# Designing an antibody Fv against a TFIIS-type domain-containing protein

The target is a TFIIS-type domain-containing protein from Candidatus Aenigmatarchaeota archaeon.

Target sequence: MTLEYITMREMENSKGEVKGRIRIMKTKEETSAMVDITCPECGYNEKRREEWREPFVTGLKMKQAFFLKCSKCAYSVKMLKLKKEAAKKAKAAKK

Starting binder, numbered sequentially along each of VH and VL: VH: EVQLVESGGGLVQPGGSLRLSCAASGLTNDHYYYSWVRQAPGKGLEWVSVFGYRGYTNNADSVKGRFTISRDNSKNTLYLQMNSLRAEDTAVYYCARHDFSKGNYVWGQGTTVTVSS VL: DIQMTQSPSSLSASVGDRVTITCRASQSNHMLINWYQQKPGKAPKLLIYAAKILSSGVPSRFSGSGSGTDFTLTISSLQPEDFAIYYCQEDGSSPYGMTFGPGTKVDIK

This is the structural model for those sequences.
Amino acid sequence: MTLEYITMREMENSKGEVKGRIRIMKTKEETSAMVDITCPECGYNEKRREEWREPFVTGLKMKQAFFLKCSKCAYSVKMLKLKKEAAKKAKAAKK
Amino acid sequence: EVQLVESGGGLVQPGGSLRLSCAASGLTNDHYYYSWVRQAPGKGLEWVSVFGYRGYTNNADSVKGRFTISRDNSKNTLYLQMNSLRAEDTAVYYCARHDFSKGNYVWGQGTTVTVSS
Amino acid sequence: DIQMTQSPSSLSASVGDRVTITCRASQSNHMLINWYQQKPGKAPKLLIYAAKILSSGVPSRFSGSGSGTDFTLTISSLQPEDFAIYYCQEDGSSPYGMTFGPGTKVDIK
Repeated sequence: MTLEYITMREMENSKGEVKGRIRIMKTKEETSAMVDITCPECGYNEKRREEWREPFVTGLKMKQAFFLKCSKCAYSVKMLKLKKEAAKKAKAAKK
Repeated sequence: EVQLVESGGGLVQPGGSLRLSCAASGLTNDHYYYSWVRQAPGKGLEWVSVFGYRGYTNNADSVKGRFTISRDNSKNTLYLQMNSLRAEDTAVYYCARHDFSKGNYVWGQGTTVTVSS
Repeated sequence: DIQMTQSPSSLSASVGDRVTITCRASQSNHMLINWYQQKPGKAPKLLIYAAKILSSGVPSRFSGSGSGTDFTLTISSLQPEDFAIYYCQEDGSSPYGMTFGPGTKVDIK
């Protein structure tokens, strides 16, 4: 099996506390990814499969993002697939 | 090249406290996780605590409520505050840095904690 | 909590042997597993991450396989420097942290 994509990202809740984590792993052989999510708002954790297409993978090639929702509460997140672009966006948002 | 150097180990009585330090040389502003992993004499490896690059933390159930992981970015240093120490906390404590996305793992040489009356 | 088991707990083998070590996790599906080698008095060394990916600088005789709850580390031709203890490790899955297996000791015969 050959790795296509892997990441782990930390997420803030609405109070600014870093209480969430999202891990994504996709192999080239699979049509779906493993997603391991701990919701930063309610703390619900879940491991599930997400299809490697809309609505989970969205946007244009260089600005592709992941869209994920908590299965238990209203939390949702859209995060850039490329770490460098995510870091640039995070810097700009804080300024 | 990153190096991790642990310190603060020693002999302490049950119920006592110690603070372990892990000094990291090199860059600390990347997407790295830091952890403490311990190994009791003649035993296997046991994860203790993790500190994420944005401040995510989690502790093993065996130490929850007694140990606190923290980081001082100005000193490039990770800490483990250990309170209410017990004999079963006797171990070599390793500091490790991970990038879970790339398999980039660096370990220190460890510091020894002995809890005994 | 995730429980990790390893089999066998120890083995003796000759240089050149094919060695297989197994790891089982108490929870199924979506498990990320690392493999470590540890020699006496030394910190652990990462061999395999994400169950199957060889860490940089690790010899190609080491390989990882498996999915779900069952994982395997294989050494295709054992070398003198491979005598050590091998640990599997659940790699930071939320909320469980980083649970290690009990280890497998590989001794020279």

All structures and binding effects here are computed predictions, not measurements.

## 1. VH Y53T

Following VH Y53T, this binder is predicted to bind the target less tightly. The CDR-H2 tyrosine lies against target R9 and E10 and hydrogen-bonds with E10. The threonine variant cannot be placed reliably, so its contacts are unknown. A β-branched side chain may suit this loop poorly. The starting design remains the template, the best design so far and the basis for the next variant.

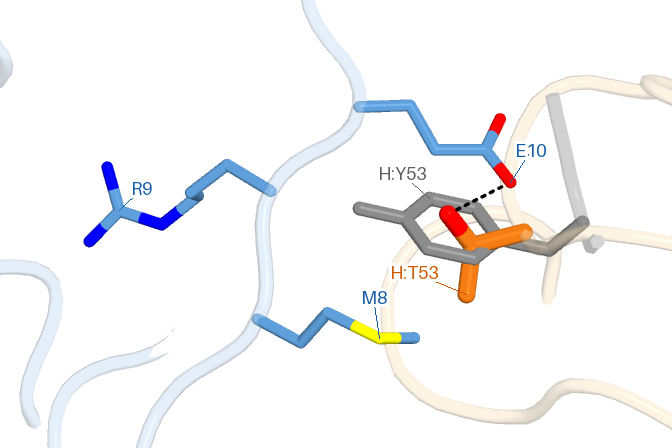
VH Y53T beside target M8, R9 and E10, with the old side chain gray, the new one orange and target residues blue. Here and below, any dashes link polar atoms that lie close in one sampled model; the text counts only contacts that most of the models share.

## 2. VH S101I

Note: VH S101I is expected to weaken the complex with the target. This CDR-H3 serine only grazes target I6 and K83, and the isoleucine variant has no dependable modelled placement. One possibility is that a bulky hydrocarbon is unwelcome beside the charged lysine. The template keeps serine.

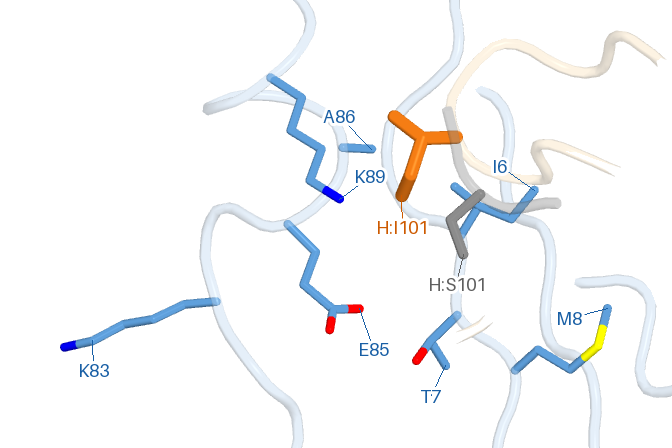
VH S101I with nearby target residues, including I6, T7, M8 and K83.

## 3. VL M31L+L32W

Scoring VL M31L+L32W suggests better predicted binding to the target. In CDR-L1, VL M31 has no lasting contact, whereas leucine reaches target M34 and K47. VL L32 rests against target R23 and M25, while tryptophan meets I6 and M25.

The pose shifts, bringing VH Y33 against target R21, while VH Y56 leaves target K19 and VL S94 loses backbone hydrogen bonds to target D36 and K47. Better coverage of the hydrophobic strand residues plausibly outweighs those losses, though neither mutation is tested alone. Both enter the template.

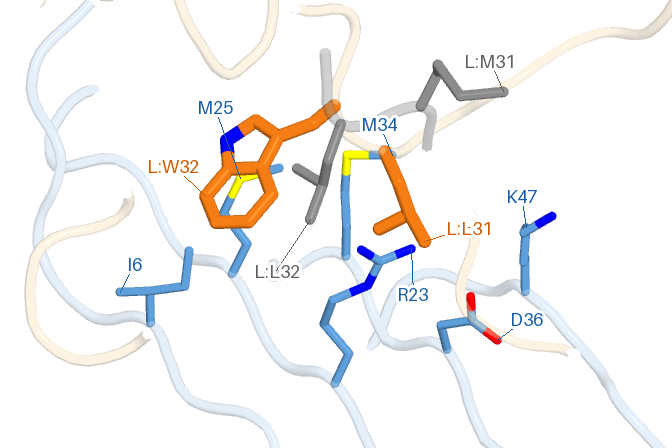
VL M31L+L32W with target I6, R23, M25, M34, D36 and K47.

## 4. VL I53T

After VL I53T, the binder is predicted to hold the target more tightly than the template does. The CDR-L2 isoleucine now only brushes target M1 and L3, and threonine keeps just a faint contact with L3.

The pose moves again. VH D99 gains a salt bridge to target K83, VH Y56 meets target V18, and VL S28 forms a backbone hydrogen bond to target K47. Losses include the salt bridge between VL D91 and target R23. The benefit may come from this repositioning, since threonine itself does little. The mutation is carried forward.

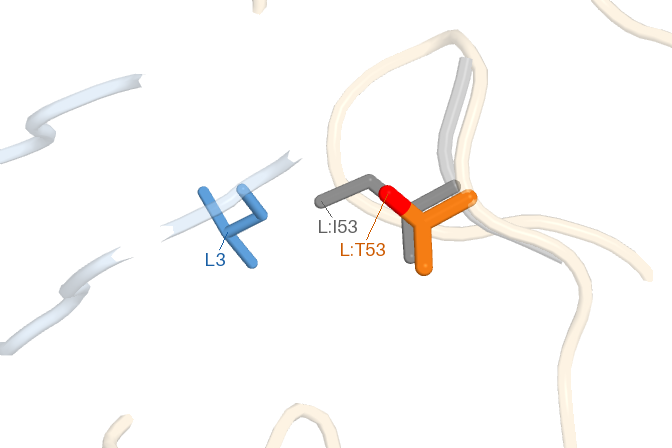
VL I53T near target L3, with the old binder laid onto the new pose.

## 5. VH Y33Q + VL L31Y

VH Y33Q + VL L31Y: a worse binder, by prediction. In CDR-H1, VH Y33 sits against target M8 and E10, whereas glutamine scarcely reaches M8. Tyrosine at VL 31 keeps leucine's contact with target M25 and adds M34. Elsewhere, VH Y56 leaves target V18 and VL S28 loses its bond to target K47.

Removing the aromatic face at VH 33 is a plausible cause, but the VL mutation could also contribute. Neither is kept.

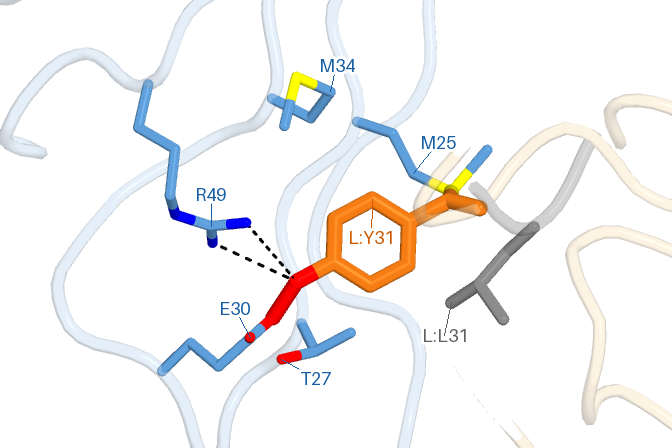
VL L31Y with target M25, T27, E30, M34 and R49.

## 6. VL H30Y

Introduce VL H30Y and what you get is a predicted improvement in binding. Both rings lie against target M25 and M34 from CDR-L1, but tyrosine also hydrogen-bonds to target E30. Its longer reach and hydroxyl probably let it cover the methionines while engaging the carboxylate on the neighbouring loop. VL Y30 joins the template.

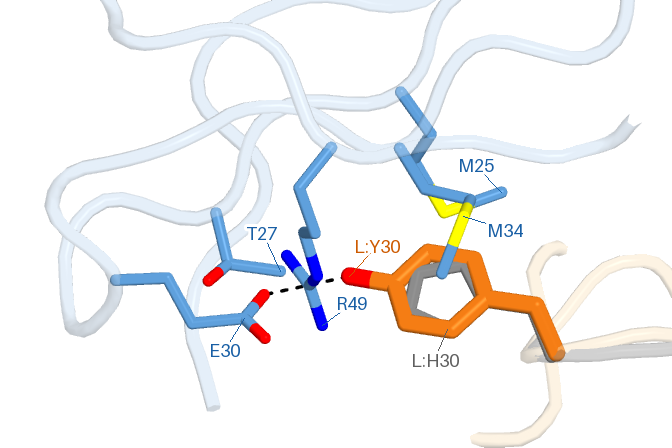
VL H30Y with target M25, T27, E30, M34 and R49.

## 7. VL P95G

Following VL P95G, this binder is expected to bind as tightly as the template. The CDR-L3 proline skims target R21, and glycine makes no persistent contact. There seems to be little to lose here, and no evident benefit from a freer backbone. Proline stays.

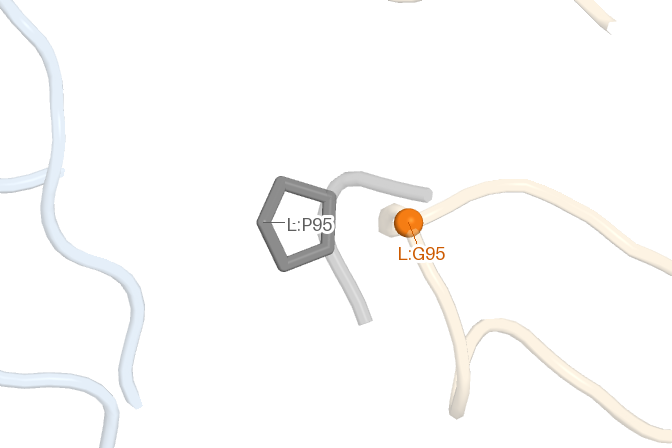
VL P95G, with the old binder laid onto the new pose and no target residue close enough to draw.

## 8. VH N29T+Y33W+S101D

VH N29T+Y33W+S101D is expected to strengthen the complex with the target. In CDR-H1, neither residue at VH 29 makes steady contact. Tryptophan at VH 33 retains target M8 and E10 and extends to R9, which VH Y53 relinquishes.

In this template VH S101 hydrogen-bonds to target T7. Aspartate preserves that bond, fits against T7 and K83, and adds a hydrogen bond to the M8 backbone and a salt bridge with K83. Nearby, VH G55 gains a backbone hydrogen bond to target E10, and VH Y56 reaches target K19 and G20.

A preference for a small polar residue at VH 101 would fit both this result and the isoleucine variant. The broader ring at VH 33 may help too, and the contributions cannot be separated. All three mutations enter the template.

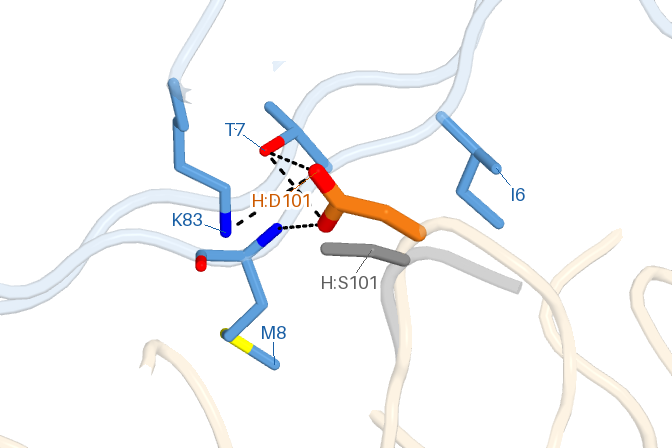
VH S101D with target I6, T7, M8 and K83.

## 9. VH F100Y

Scoring VH F100Y suggests that predicted binding is unchanged. Either CDR-H3 ring rests on target M8. A hydrogen bond to the M8 backbone is lost from VH D101 and gained by VH W33, which may be an even trade. The template retains phenylalanine.

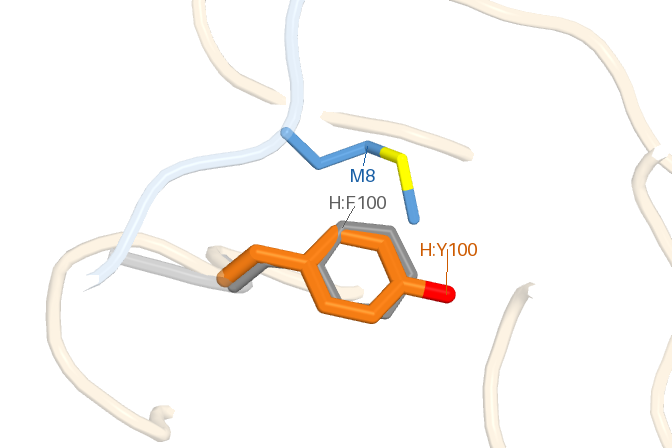
VH F100Y beside target M8.

## 10. VH Y53D

After VH Y53D, the modelled binder holds on about as tightly as the template does. Aspartate keeps the backbone hydrogen bond to target E10, but gives up tyrosine's other contacts and puts a negative charge near that glutamate. VH Y56 gains target V18, while VL S94 loses hydrogen bonds to target R21 and D36.

The contacts do not explain why this is tolerated when threonine, in an earlier template, is not. The ring appears dispensable in this setting, but the mutation is not adopted.

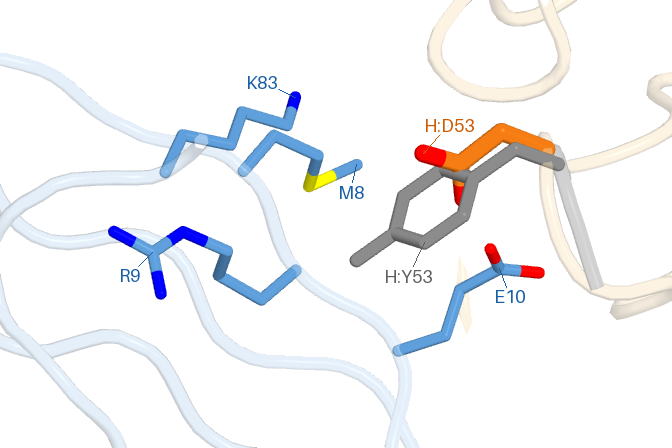
VH Y53D with target M8, R9, E10 and K83.

## 11. VH Y56G

VH Y56G: no predicted change in binding. The CDR-H2 tyrosine spreads across target E10, K19, G20 and R21, whereas glycine retains only the backbone hydrogen bond to E10. Other losses include the salt bridge from VH D101 to target K83. New contacts of VH Y53 with target R9 and VL W32 with target K47 may compensate. Tyrosine stays in the template.

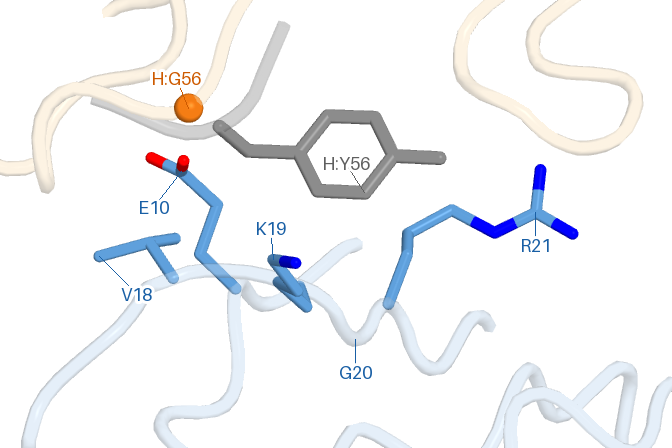
VH Y56G with target E10, V18, K19, G20 and R21.

## 12. VH Y56G+F100Y

Introduce VH Y56G+F100Y and you get no shift in computed binding. VH 56 again loses its ring contacts while holding its backbone bond to target E10, and VH Y100 stays against target M8. Mutations that are neutral separately show no sign of cooperating, and the template stands.

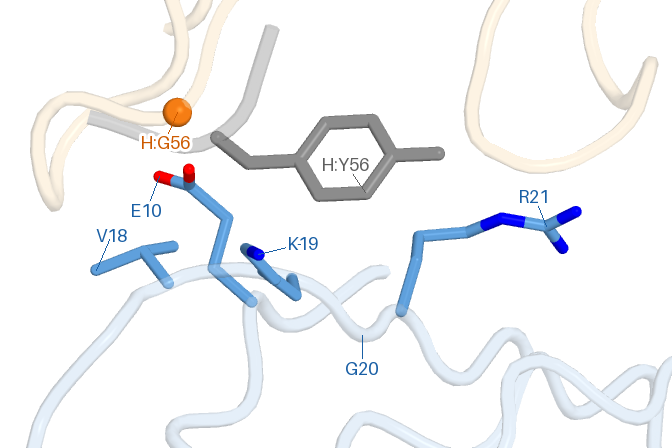
VH Y56G in the paired variant, with target E10, V18, K19, G20 and R21.

## 13. VH R54L+Y56G

Following VH R54L+Y56G, this binder is predicted to bind as tightly as the template. Leucine at VH 54 meets target E10 and V18, as arginine does, and glycine again gives up the ring contacts. Both positions keep their backbone hydrogen bonds to E10, suggesting that CDR-H2 relies heavily on its main chain. Neither mutation is retained.

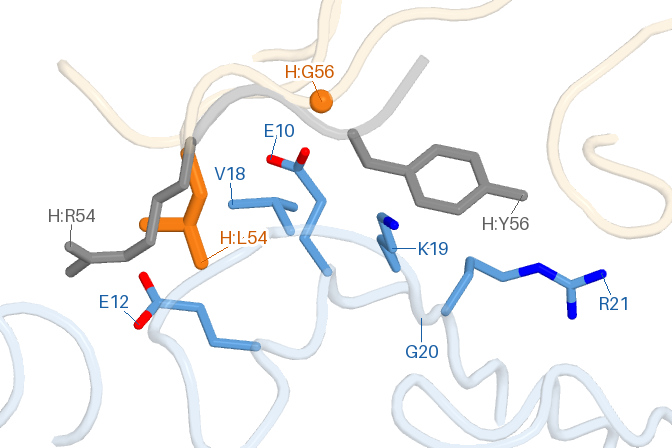
VH R54L+Y56G with target E10, E12, V18, K19, G20 and R21.

## 14. VH K102D

Note: VH K102D is expected to leave the strength of the complex unchanged. Neither residue at this CDR-H3 position engages the target consistently, which probably explains why reversing the charge matters little. VH Y53 loses its packing against target E10 without apparent cost. Lysine stays.

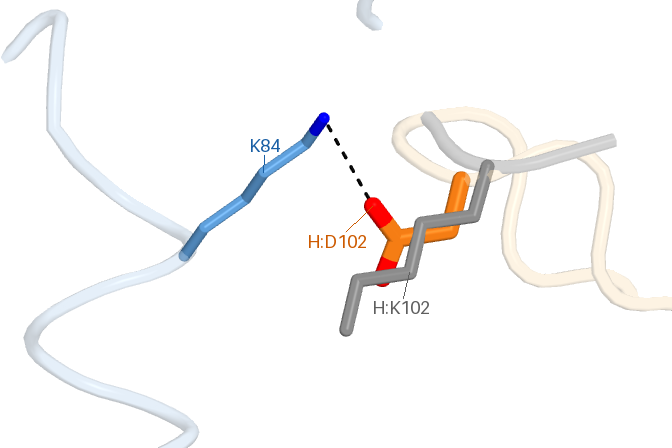
VH K102D near target K84.

## 15. VH R54L

Scoring VH R54L alone points to unchanged predicted binding. Leucine reproduces arginine's backbone hydrogen bond to target E10 and its contacts with E10 and V18. In this template, arginine's hydrocarbon stem seems more relevant than its charge. The mutation is not carried forward.

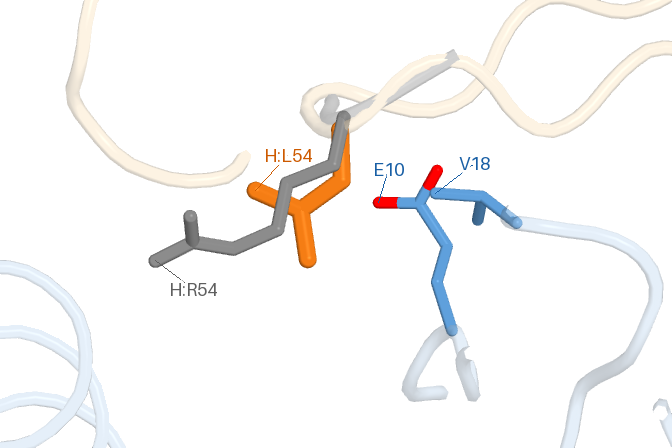
VH R54L with target E10 and V18.

## 16. VH H31D

After VH H31D, the binder is expected to hold the target about as tightly as the template does. The CDR-H1 histidine leans on target K83, while aspartate hardly reaches it and forms no salt bridge. An opposite charge nearby is apparently not enough without suitable geometry. The template keeps histidine.

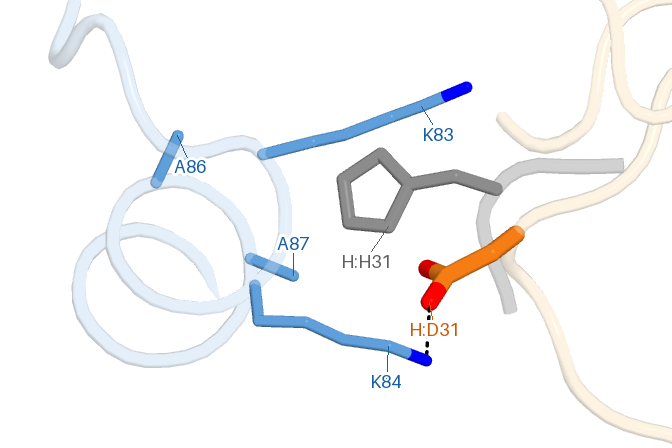
VH H31D with target K83, K84, A86 and A87.

## The final design

The best design is variant 8, which carries VH N29T+Y33W+S101D and VL H30Y+M31L+L32W+I53T. It is predicted to bind far better than the starting design, and its interface is modelled with confidence.

Final sequence: VH: EVQLVESGGGLVQPGGSLRLSCAASGLTTDHYWYSWVRQAPGKGLEWVSVFGYRGYTNNADSVKGRFTISRDNSKNTLYLQMNSLRAEDTAVYYCARHDFDKGNYVWGQGTTVTVSS VL: DIQMTQSPSSLSASVGDRVTITCRASQSNYLWINWYQQKPGKAPKLLIYAAKTLSSGVPSRFSGSGSGTDFTLTISSLQPEDFAIYYCQEDGSSPYGMTFGPGTKVDIK

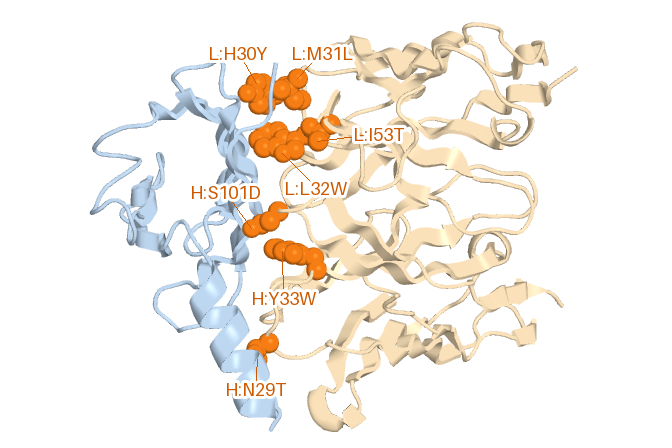
The whole final complex, with the target pale blue, the binder pale orange and side chains that differ from the start as orange spheres.

## What this target wants from a binder

The predictions favor aromatic and hydrophobic cover over target M25 and M34, supplied by VL Y30, L31 and W32, with the tyrosine also bonding to target E30. At the edge near target L3, threonine is preferred to isoleucine at VL 53. CDR-L3 adds hydrogen bonds to target R21, R23 and D36.

On VH, the favored combination puts aromatic rings at 33 and 100 against target M8, and a small acidic residue at 101 between target T7 and K83. The backbone of VH 53 to 56 holds target E10, and in the final design VH 53, 54 and 56 tolerate quite different side chains.

The predictions argue against isoleucine at VH 101 and threonine at VH 53, at least in the starting design, and against pairing VH Y33Q with VL L31Y. Adding aspartate at VH 31 or 102, where it finds no salt-bridge partner, brings no predicted gain.